# Mutating an antibody Fv against a DUF2147 domain-containing protein

Target, a DUF2147 domain-containing protein from Gammaproteobacteria: MKMPLISTSLSVLCGLLLLTTAQAADPHSPVGQWKTIDDKSGKPKSIVQITEDNGILTGKIVELLEGAAEKTCSKCEGNLQDKPLVGMRILWDLKKDGDEWIDGKIFNPADGGTYTSKAKLSSNGKTLEVTGKWMFFSKQQQWQRVN

Starting Fv: VH: EVQLQESGPSLVKPSQTLSLTCSVTGDSVTSGIWSWIRKFPGNKLEYMGYILYDGETNYHPSLKSRISITRDTSKNQYYLQLNSVTTEDTATYYCASVRKPVWGAGTTVTVSS VL: DIVLTQSPATLSVTPGDSVSLSCRASQSVDDDLHWYQQKSHESPRLLIKYASTRLSGIPSRFSGSGSGTDFTLSINSVETEDFGMYFCQQSQTSSATFGGGTKLEIK

Backbone model:
């Protein structure tokens, strides 16, 4: 009798399919994967995975690309010193406020600095404007949604 | 713990270049954001520009044609150069760490014949 | 450039008074507005960042409020060491600007 094993396998596949389609289908959410660009070279630097838990966004580097200057964090302090950039949390605590996500933090491994962050999604959902701020310093990046 | 100290001339003649040094202790100029601000007679403050950890600079648009901010990482210093000064550049000049934040004590520069 | 207008230019008070200093921006700066104190012969000291966040070591009698274009620095029960200049500064753009200042003086 092989029929019970087939039923359990179908339930698992159904759950996995729902997770993948839900993330890809929401142009109004920053959840998903985003390509970042190195400002100096103009080349793709990393893929950042944004996830949501209880309305709060977190972003982690999941892949380094051609424009990445380092694979580890030479400028990090404490327990993050020289740790791999892949898997590192660089965006957190973003909370939805209208059509923006605000009051978050972004970590820049290149200088070891944490900045106050906000994010704004383009109307078509394909571009995420990520801003890091500290006093009279402000820098914006345009992240591109991965397909 | 982080300290910044400005140094340079107190008197500069019109049309010359004003050059100031900021010496940093307790932190590295290769980490963070380092700025110059000036205060005119009459208490008007003006942001001049900054230099990032990687050497990238940002300048106030009104100064962009005559300002340069540079650094020497081996000396842990960063510099202000302001070309073609006039008497209207007479001010107290401050260097400041943006993220800490910490300001130097300031140095007064008079531009006069 | 974003113009910051501080009022009043001078505020004369007796120690123990509570006061409010105004900063108005020519266009919205969201919460990217900061307050500095500069006493005579001292460098500026950051009191409040992002409209309302007091820095560590700043007395609780200082507080900030506002967003967009209208901002207030409040000092509850002014002390003798509080006299000096107060500046607002915006960081909404990379071309940061300062207000003209309010002088807080005795009497």
């Amino acid at each position: 009798m092989k029929m019970p094993l087939i039923s359990t396998s179908l339930s698992v596949l159904c759950g996995l399919l729902l997770l993948t389609t839900a993330q890809a289908a929401d142009p109004h959410s920053p959840v998903g994967q985003w390509k970042t660009i190195d400002d100096k070279s103009g080349k793709p630097k990393s893929i950042v995975q944004i996830t949501e838990d209880n309305g709060i966004l977190t972003g982690k580097i999941v892949e380094l690309l051609e424009g990445a200057a380092e694979k580890t964090c030479s400028k990090c302090e404490g327990n993050l010193q020289d740790k791999p950039l892949v898997g590192m949390r660089i965006l957190w605590d973003l909370k939805k406020d209208g059509d923006e996500w605000i009051d978050g933090k972004i970590f820049n491994p290149a200088d070891g600095g944490t900045y106050t962050s906000k994010a704004k999604l383009s109307s078509n959902g394909k571009t995420l404007e990520v801003t890091g701020k500290w006093m009279f310093f402000s820098k914006q990046q345009q992240w591109q949604r991965v397909n | 713990e982080v300290q910044l100290q400005e140094s340079g001339p107190s008197l500069v003649k019109p049309s010359q270049t004003l050059s100031l040094t900021c010496s940093v202790t307790g932190d590295s100029v290769t980490s963070g954001i380092w700025s110059w601000i000036r205060k005119f007679p009459g208490n008007k403050l003006e942001y001049m520009g900054y230099i990032l950890y990687d050497g990238e600079t940002n300048y106030h648009p009104s100064l962009k044609s005559r300002i340069s901010i540079t650094r020497d990482t081996s000396k842990n210093q960063y510099y202000l150069q302001l070309n073609s000064v006039t008497t209207e550049d007479t001010a107290t000049y401050y260097c400041a760490s943006v993220r800490k934040p910490v300001w130097g004590a300031g140095t007064t520069v008079t531009v006069s014949s | 450039d974003i113009v910051l207008t501080q009022s009043p230019a001078t505020l004369s008070v007796t120690p123990g008074d509570s006061v409010s200093l105004s900063c108005r921006a020519s266009q919205s700066v969201d919460d990217d507005l900061h307050w500095y104190q500069q006493k005579s012969h001292e460098s500026p000291r950051l009191l409040i960042k992002y409209a309302s966040t007091r820095l560590s070591g700043i007395p609780s009698r200082f507080s900030g409020s506002g967003s967009g274009t209208d901002f207030t620095l409040s000092i509850n029960s002014v002390e003798t060491e509080d006299f000096g200049m107060y500046f607002c500064q915006q960081s909404q753009t990379s071309s940061a600007t300062f207000g003209g200042g309010t002088k807080l003086e005795i009497k």

The site centered on target W134, M135, F136 and F137, a hydrophobic stretch running through a loop between two strands, flanked by K133 and K139. Both antibody chains gathered around it. The heavy chain also reached target Y115 and the loop residues D111 and K75.

All structures and binding effects here were computed, and none came from experiment. Each candidate was compared with its parent, the best design up to that point. Numbering is sequential along each chain, and antibody residues are marked heavy or light.

## Heavy R99I and light D32F/A96I

Heavy R99I with light D32F/A96I was predicted to be severely damaging. In the parent, heavy R99 in CDR-H3 lay against target G113, Y115 and W134 and hydrogen-bonded to the T114 backbone. Light D32 formed a salt bridge with target K133, and light A96 touched target F136. The candidate could not be placed reliably, and the loss could not be assigned to one mutation.

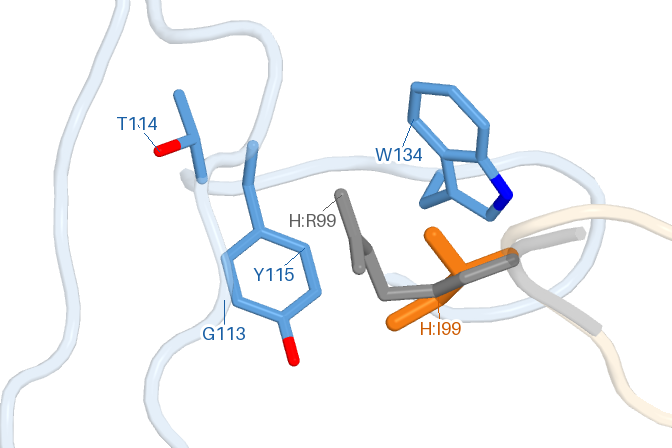
Heavy R99I laid onto the parent's pose, with the old side chain gray, the new one orange and target G113, T114, Y115 and W134 blue. Each close-up shows one of several predicted models, with close polar atoms joined by dashes; the discussion ignores those that don't recur across predictions.

## Heavy G32Y/E56R

Computed binding held level with heavy G32Y/E56R, and the parent was kept. In CDR-H1, the glycine had only grazed target D111, whereas tyrosine made a main-chain hydrogen bond to it and covered G112 and G113. In CDR-H2, heavy R56 traded a salt bridge with target K139 for one with D39. Its positive charge remained near K139, which may have offset the gains.

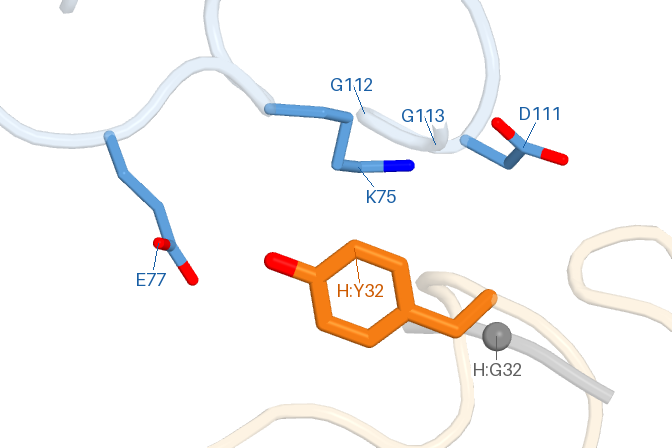
Heavy G32Y beside target K75, E77, D111, G112 and G113.

## Light Y50K

Light Y50K was predicted to be tolerated but was not carried forward. The CDR-L2 tyrosine had hydrogen-bonded to the backbone of target K133 and M135, while lysine merely brushed T116. A new backbone hydrogen bond from light Q92 to target K133 may have compensated.

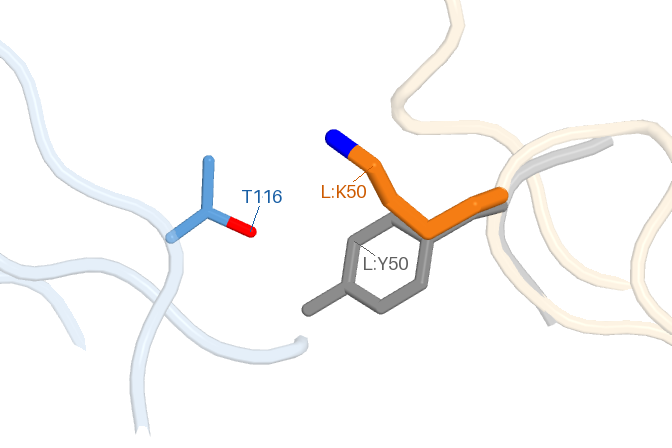
Light Y50K near target T116, with the parent laid onto the candidate's pose.

## Heavy Y50K/R99V

Predicted affinity decreased sharply with heavy Y50K/R99V. The mutations replaced the CDR-H2 ring resting on target F137 and the arginine spanning target G113, Y115 and W134. No dependable complex emerged. A charge beside phenylalanine and a short, nonpolar residue at heavy 99 were both plausible liabilities.

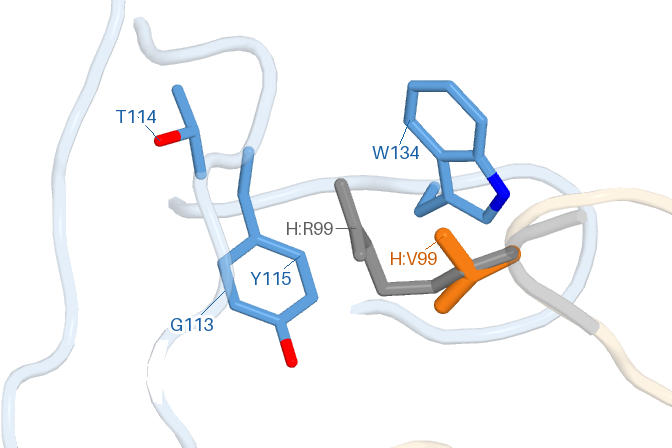
Heavy R99V laid onto the parent's pose, with target G113, T114, Y115 and W134.

## Heavy S31K/Y50M/R99Q

Heavy S31K/Y50M/R99Q left predicted affinity about unchanged, so the parent stayed. Heavy K31 exchanged serine's hydrogen bond to the target D111 backbone for packing on K75 and D111 and a salt bridge with E77. Heavy M50 preserved the hydrophobic contact with target F137. Heavy Q99 retained only target Y115, and heavy V98 lost its backbone bond to target W134. Gains and losses may have cancelled.

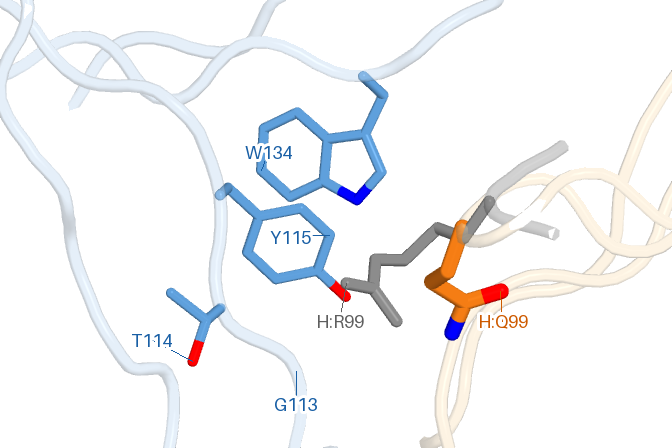
Heavy R99Q with target G113, T114, Y115 and W134.

## Heavy P101L

Heavy P101L was predicted to strengthen binding, and this candidate became the parent. The CDR-H3 proline had made no consistent contact, whereas leucine reached target W134 and M135. Covering these large nonpolar side chains probably explained the gain. Elsewhere, light Q92 gained a backbone hydrogen bond to target K133, and light D31 no longer sat near the like charge of target D103.

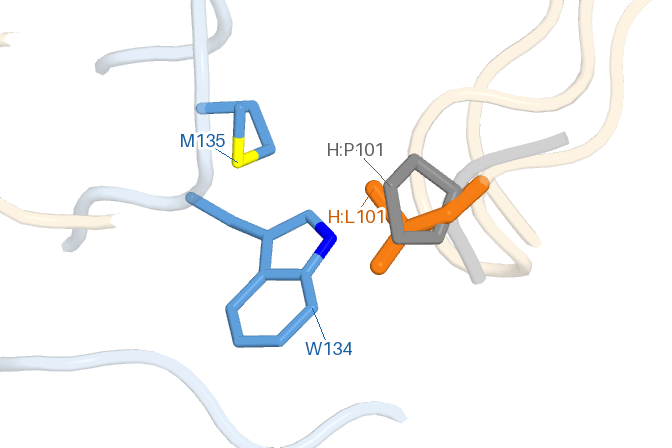
Heavy P101L with target W134 and M135.

## Heavy E56Y/R99N and light S52K

Together, heavy E56Y/R99N and light S52K were predicted to destabilize the complex greatly. They removed two of the parent's salt bridges, from heavy E56 to target K139 and from heavy R99 to target D111. Light S52, in CDR-L2, had no regular partner. Lost charge pairing may have mattered, but without a trustworthy pose the cause stayed open.

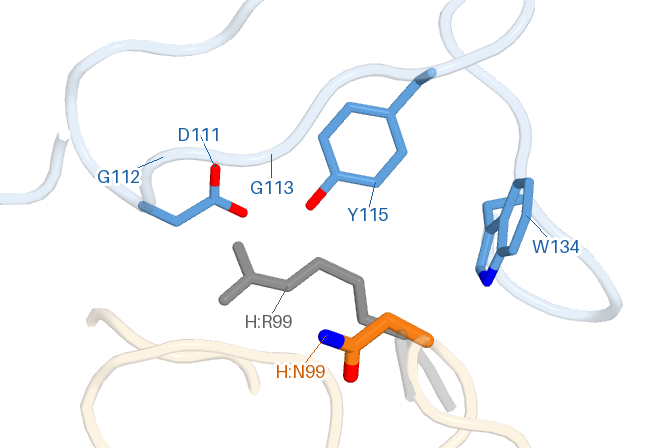
Heavy R99N laid onto the parent's pose, with target D111, G112, G113, Y115 and W134.

## Heavy S31R and light S91T

Computed binding went up markedly with heavy S31R and light S91T, and both were carried forward. Heavy R31 gave up a hydrogen bond to the target D111 backbone, lay along K75 and D111, and paired with E77. In CDR-L3, light T91 lost serine's bond to the target M135 backbone but packed against both M135 and F136, its own backbone bonding to K133. Heavy D54 gained a salt bridge with target K40 as heavy E56 lost its bridge to target K139.

A long cation plausibly suited the glutamate, and an extra methyl the hydrophobic loop, but neither mutation was tested alone.

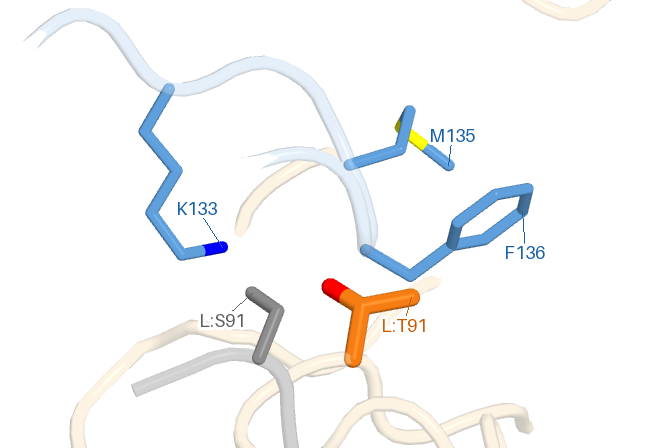
Light S91T with target K133, M135 and F136.

## Heavy L52V/Y53R

Heavy L52V/Y53R, in CDR-H2, was predicted to weaken binding substantially. Valine still touched target F137. Arginine still met target A110 and D111 but lacked tyrosine's hydrogen bond to N108. Heavy T30 and R31 each lost a contact with target K75, and heavy D54 lost its bridge to target K40. The pair may therefore have unsettled neighboring contacts too.

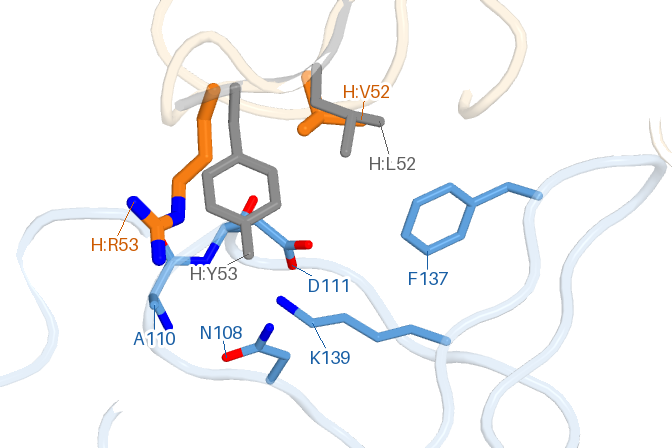
Heavy L52V/Y53R with target N108, A110, D111, F137 and K139.

## Light S94T

Predicted affinity hardly moved with light S94T, and the parent was retained. The CDR-L3 serine had no persistent contact, and threonine only skimmed target F136. A salt bridge appeared between heavy E56 and target K40 without evident benefit.

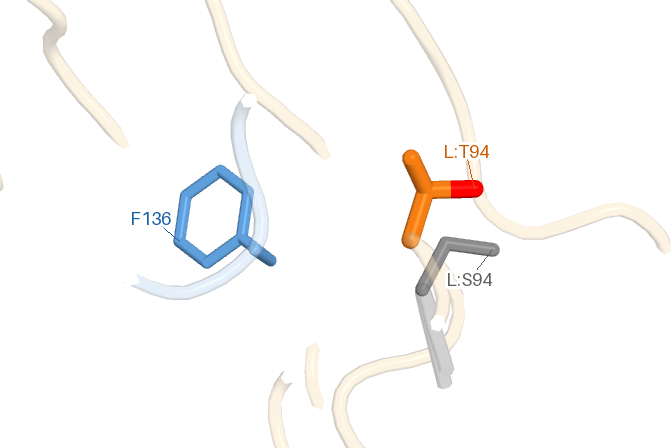
Light S94T near target F136.

## Heavy L52Y/R99N and light S94T

The combination of heavy L52Y/R99N and light S94T was predicted to be advantageous and became the parent. Heavy Y52 kept leucine's contact with target F137, extended to D111 and K139, and hydrogen-bonded to D111. Heavy N99 made a hydrogen bond to target Y115 in place of arginine's links to E77, D111 and G112. Light T94 remained peripheral. Heavy E56 regained target K139, while heavy T30 and Y53 lost hydrogen bonds to target K75 and N108, respectively.

Tyrosine's ring and hydroxyl seemed suited to this mixed surface, though its contribution was not isolated. Heavy R99N had fared very differently alongside other mutations.

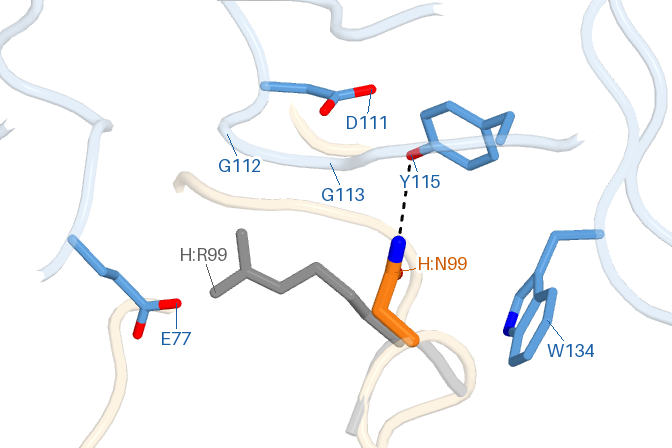
Heavy R99N with target E77, D111, G112, G113, Y115 and W134.

## Light D32S

Light D32S made little difference to computed binding and was not kept. The CDR-L1 aspartate's salt bridge with target K133 disappeared, and serine found no replacement. That pair apparently contributed little net binding in the model, as can happen when water competes for both charges.

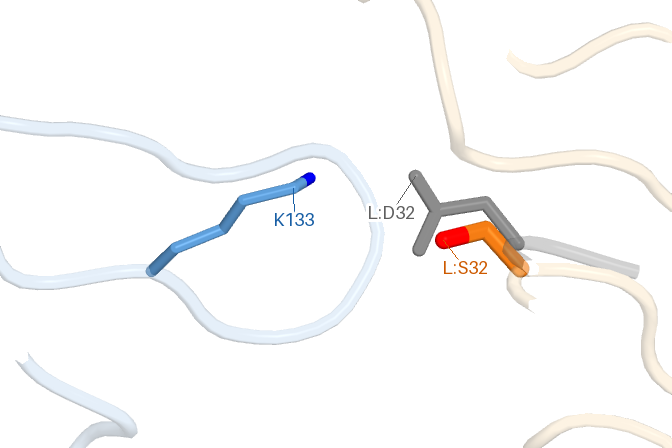
Light D32S near target K133.

## Heavy N99V

With heavy N99V, predicted affinity decreased. Valine could not reproduce asparagine's hydrogen bond to target Y115 and made only glancing contact with Y115 and W134. This single mutation suggested a preference for polar residues here, consistent with the earlier candidates carrying isoleucine or valine. Asparagine stayed.

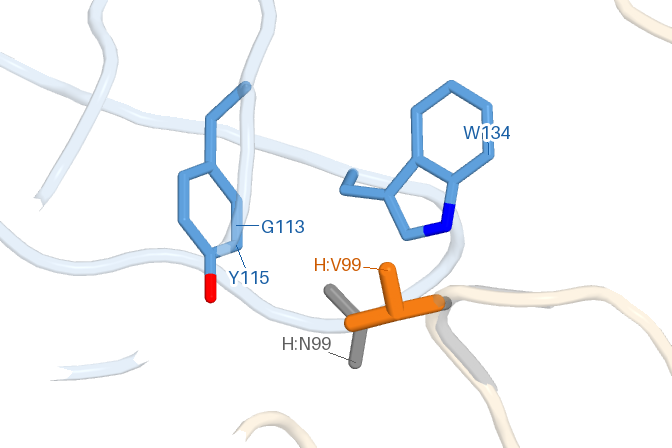
Heavy N99V with target G113, Y115 and W134.

## Light T94I

Light T94I was predicted to be tolerated, with no gain to displace the parent. Like threonine, isoleucine scarcely reached target F136, so the added hydrophobic bulk probably had little to cover.

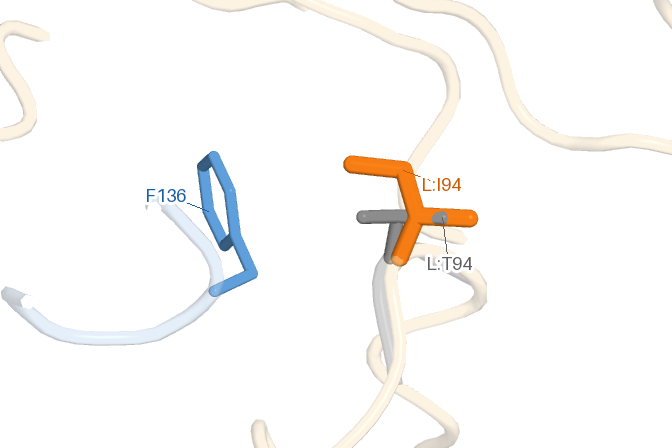
Light T94I near target F136.

## Heavy D54W and light T91F

Computed binding went down steeply with heavy D54W and light T91F. Heavy D54 had rested against target K40 and bonded to it through the backbone, while light T91 had fitted against target M135 and F136. The candidate's placement was uncertain. Either ring might have crowded the interface, and losing the acid beside a lysine might have added to the cost.

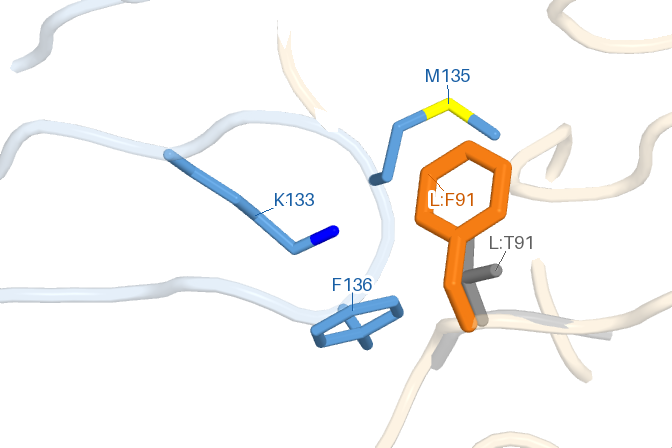
Light T91F laid onto the parent's pose, with target K133, M135 and F136.

## Heavy S31R/L52Y/R99N/P101L and light S91T/S94T

The best design overall carried heavy S31R/L52Y/R99N/P101L and light S91T/S94T. Its predicted binding was far stronger than that of the starting Fv, and its interface was modelled with confidence.

Final Fv: VH: EVQLQESGPSLVKPSQTLSLTCSVTGDSVTRGIWSWIRKFPGNKLEYMGYIYYDGETNYHPSLKSRISITRDTSKNQYYLQLNSVTTEDTATYYCASVNKLVWGAGTTVTVSS VL: DIVLTQSPATLSVTPGDSVSLSCRASQSVDDDLHWYQQKSHESPRLLIKYASTRLSGIPSRFSGSGSGTDFTLSINSVETEDFGMYFCQQTQTTSATFGGGTKLEIK

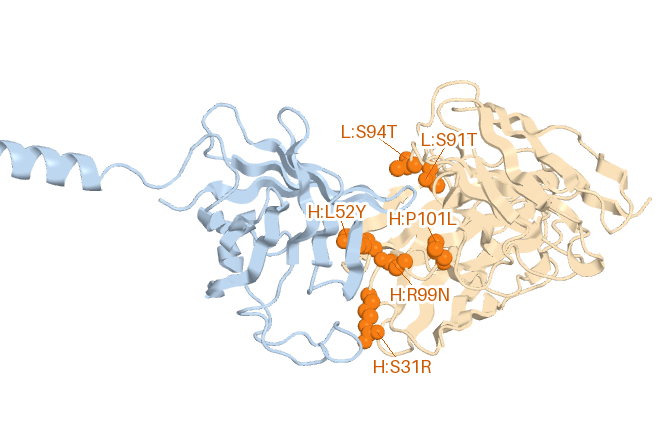
The whole final complex, with the target pale blue, the binder pale orange and side chains that differ from the start as orange spheres.

## What the predictions favored

The predictions favored nonpolar cover over target W134 through F137, supplied by heavy I33, Y47, Y50, V98 and L101 and light H34, Y50, T91 and A96. Leucine at heavy 101 had the clearest support, having improved computed binding alone.

Around that core, the favored design matched the target's polar groups: arginine at heavy 31 for target E77, tyrosine at heavy 52 spanning target D111 and F137, acids at heavy 54 and 56 near target K40 and K139, and a hydrogen-bonding side chain at heavy 99 for target Y115. Support for heavy R31, heavy Y52 and light T91 came only from combinations.

The predictions argued most directly against a branched, nonpolar residue at heavy 99. Large rings at light 91 or heavy 54, and positive charges at heavy 50 or 53, were also suspect, though never tested alone. Single mutations at light 32, 50 and 94 changed little, so a modelled contact did not always mark a residue essential to predicted binding.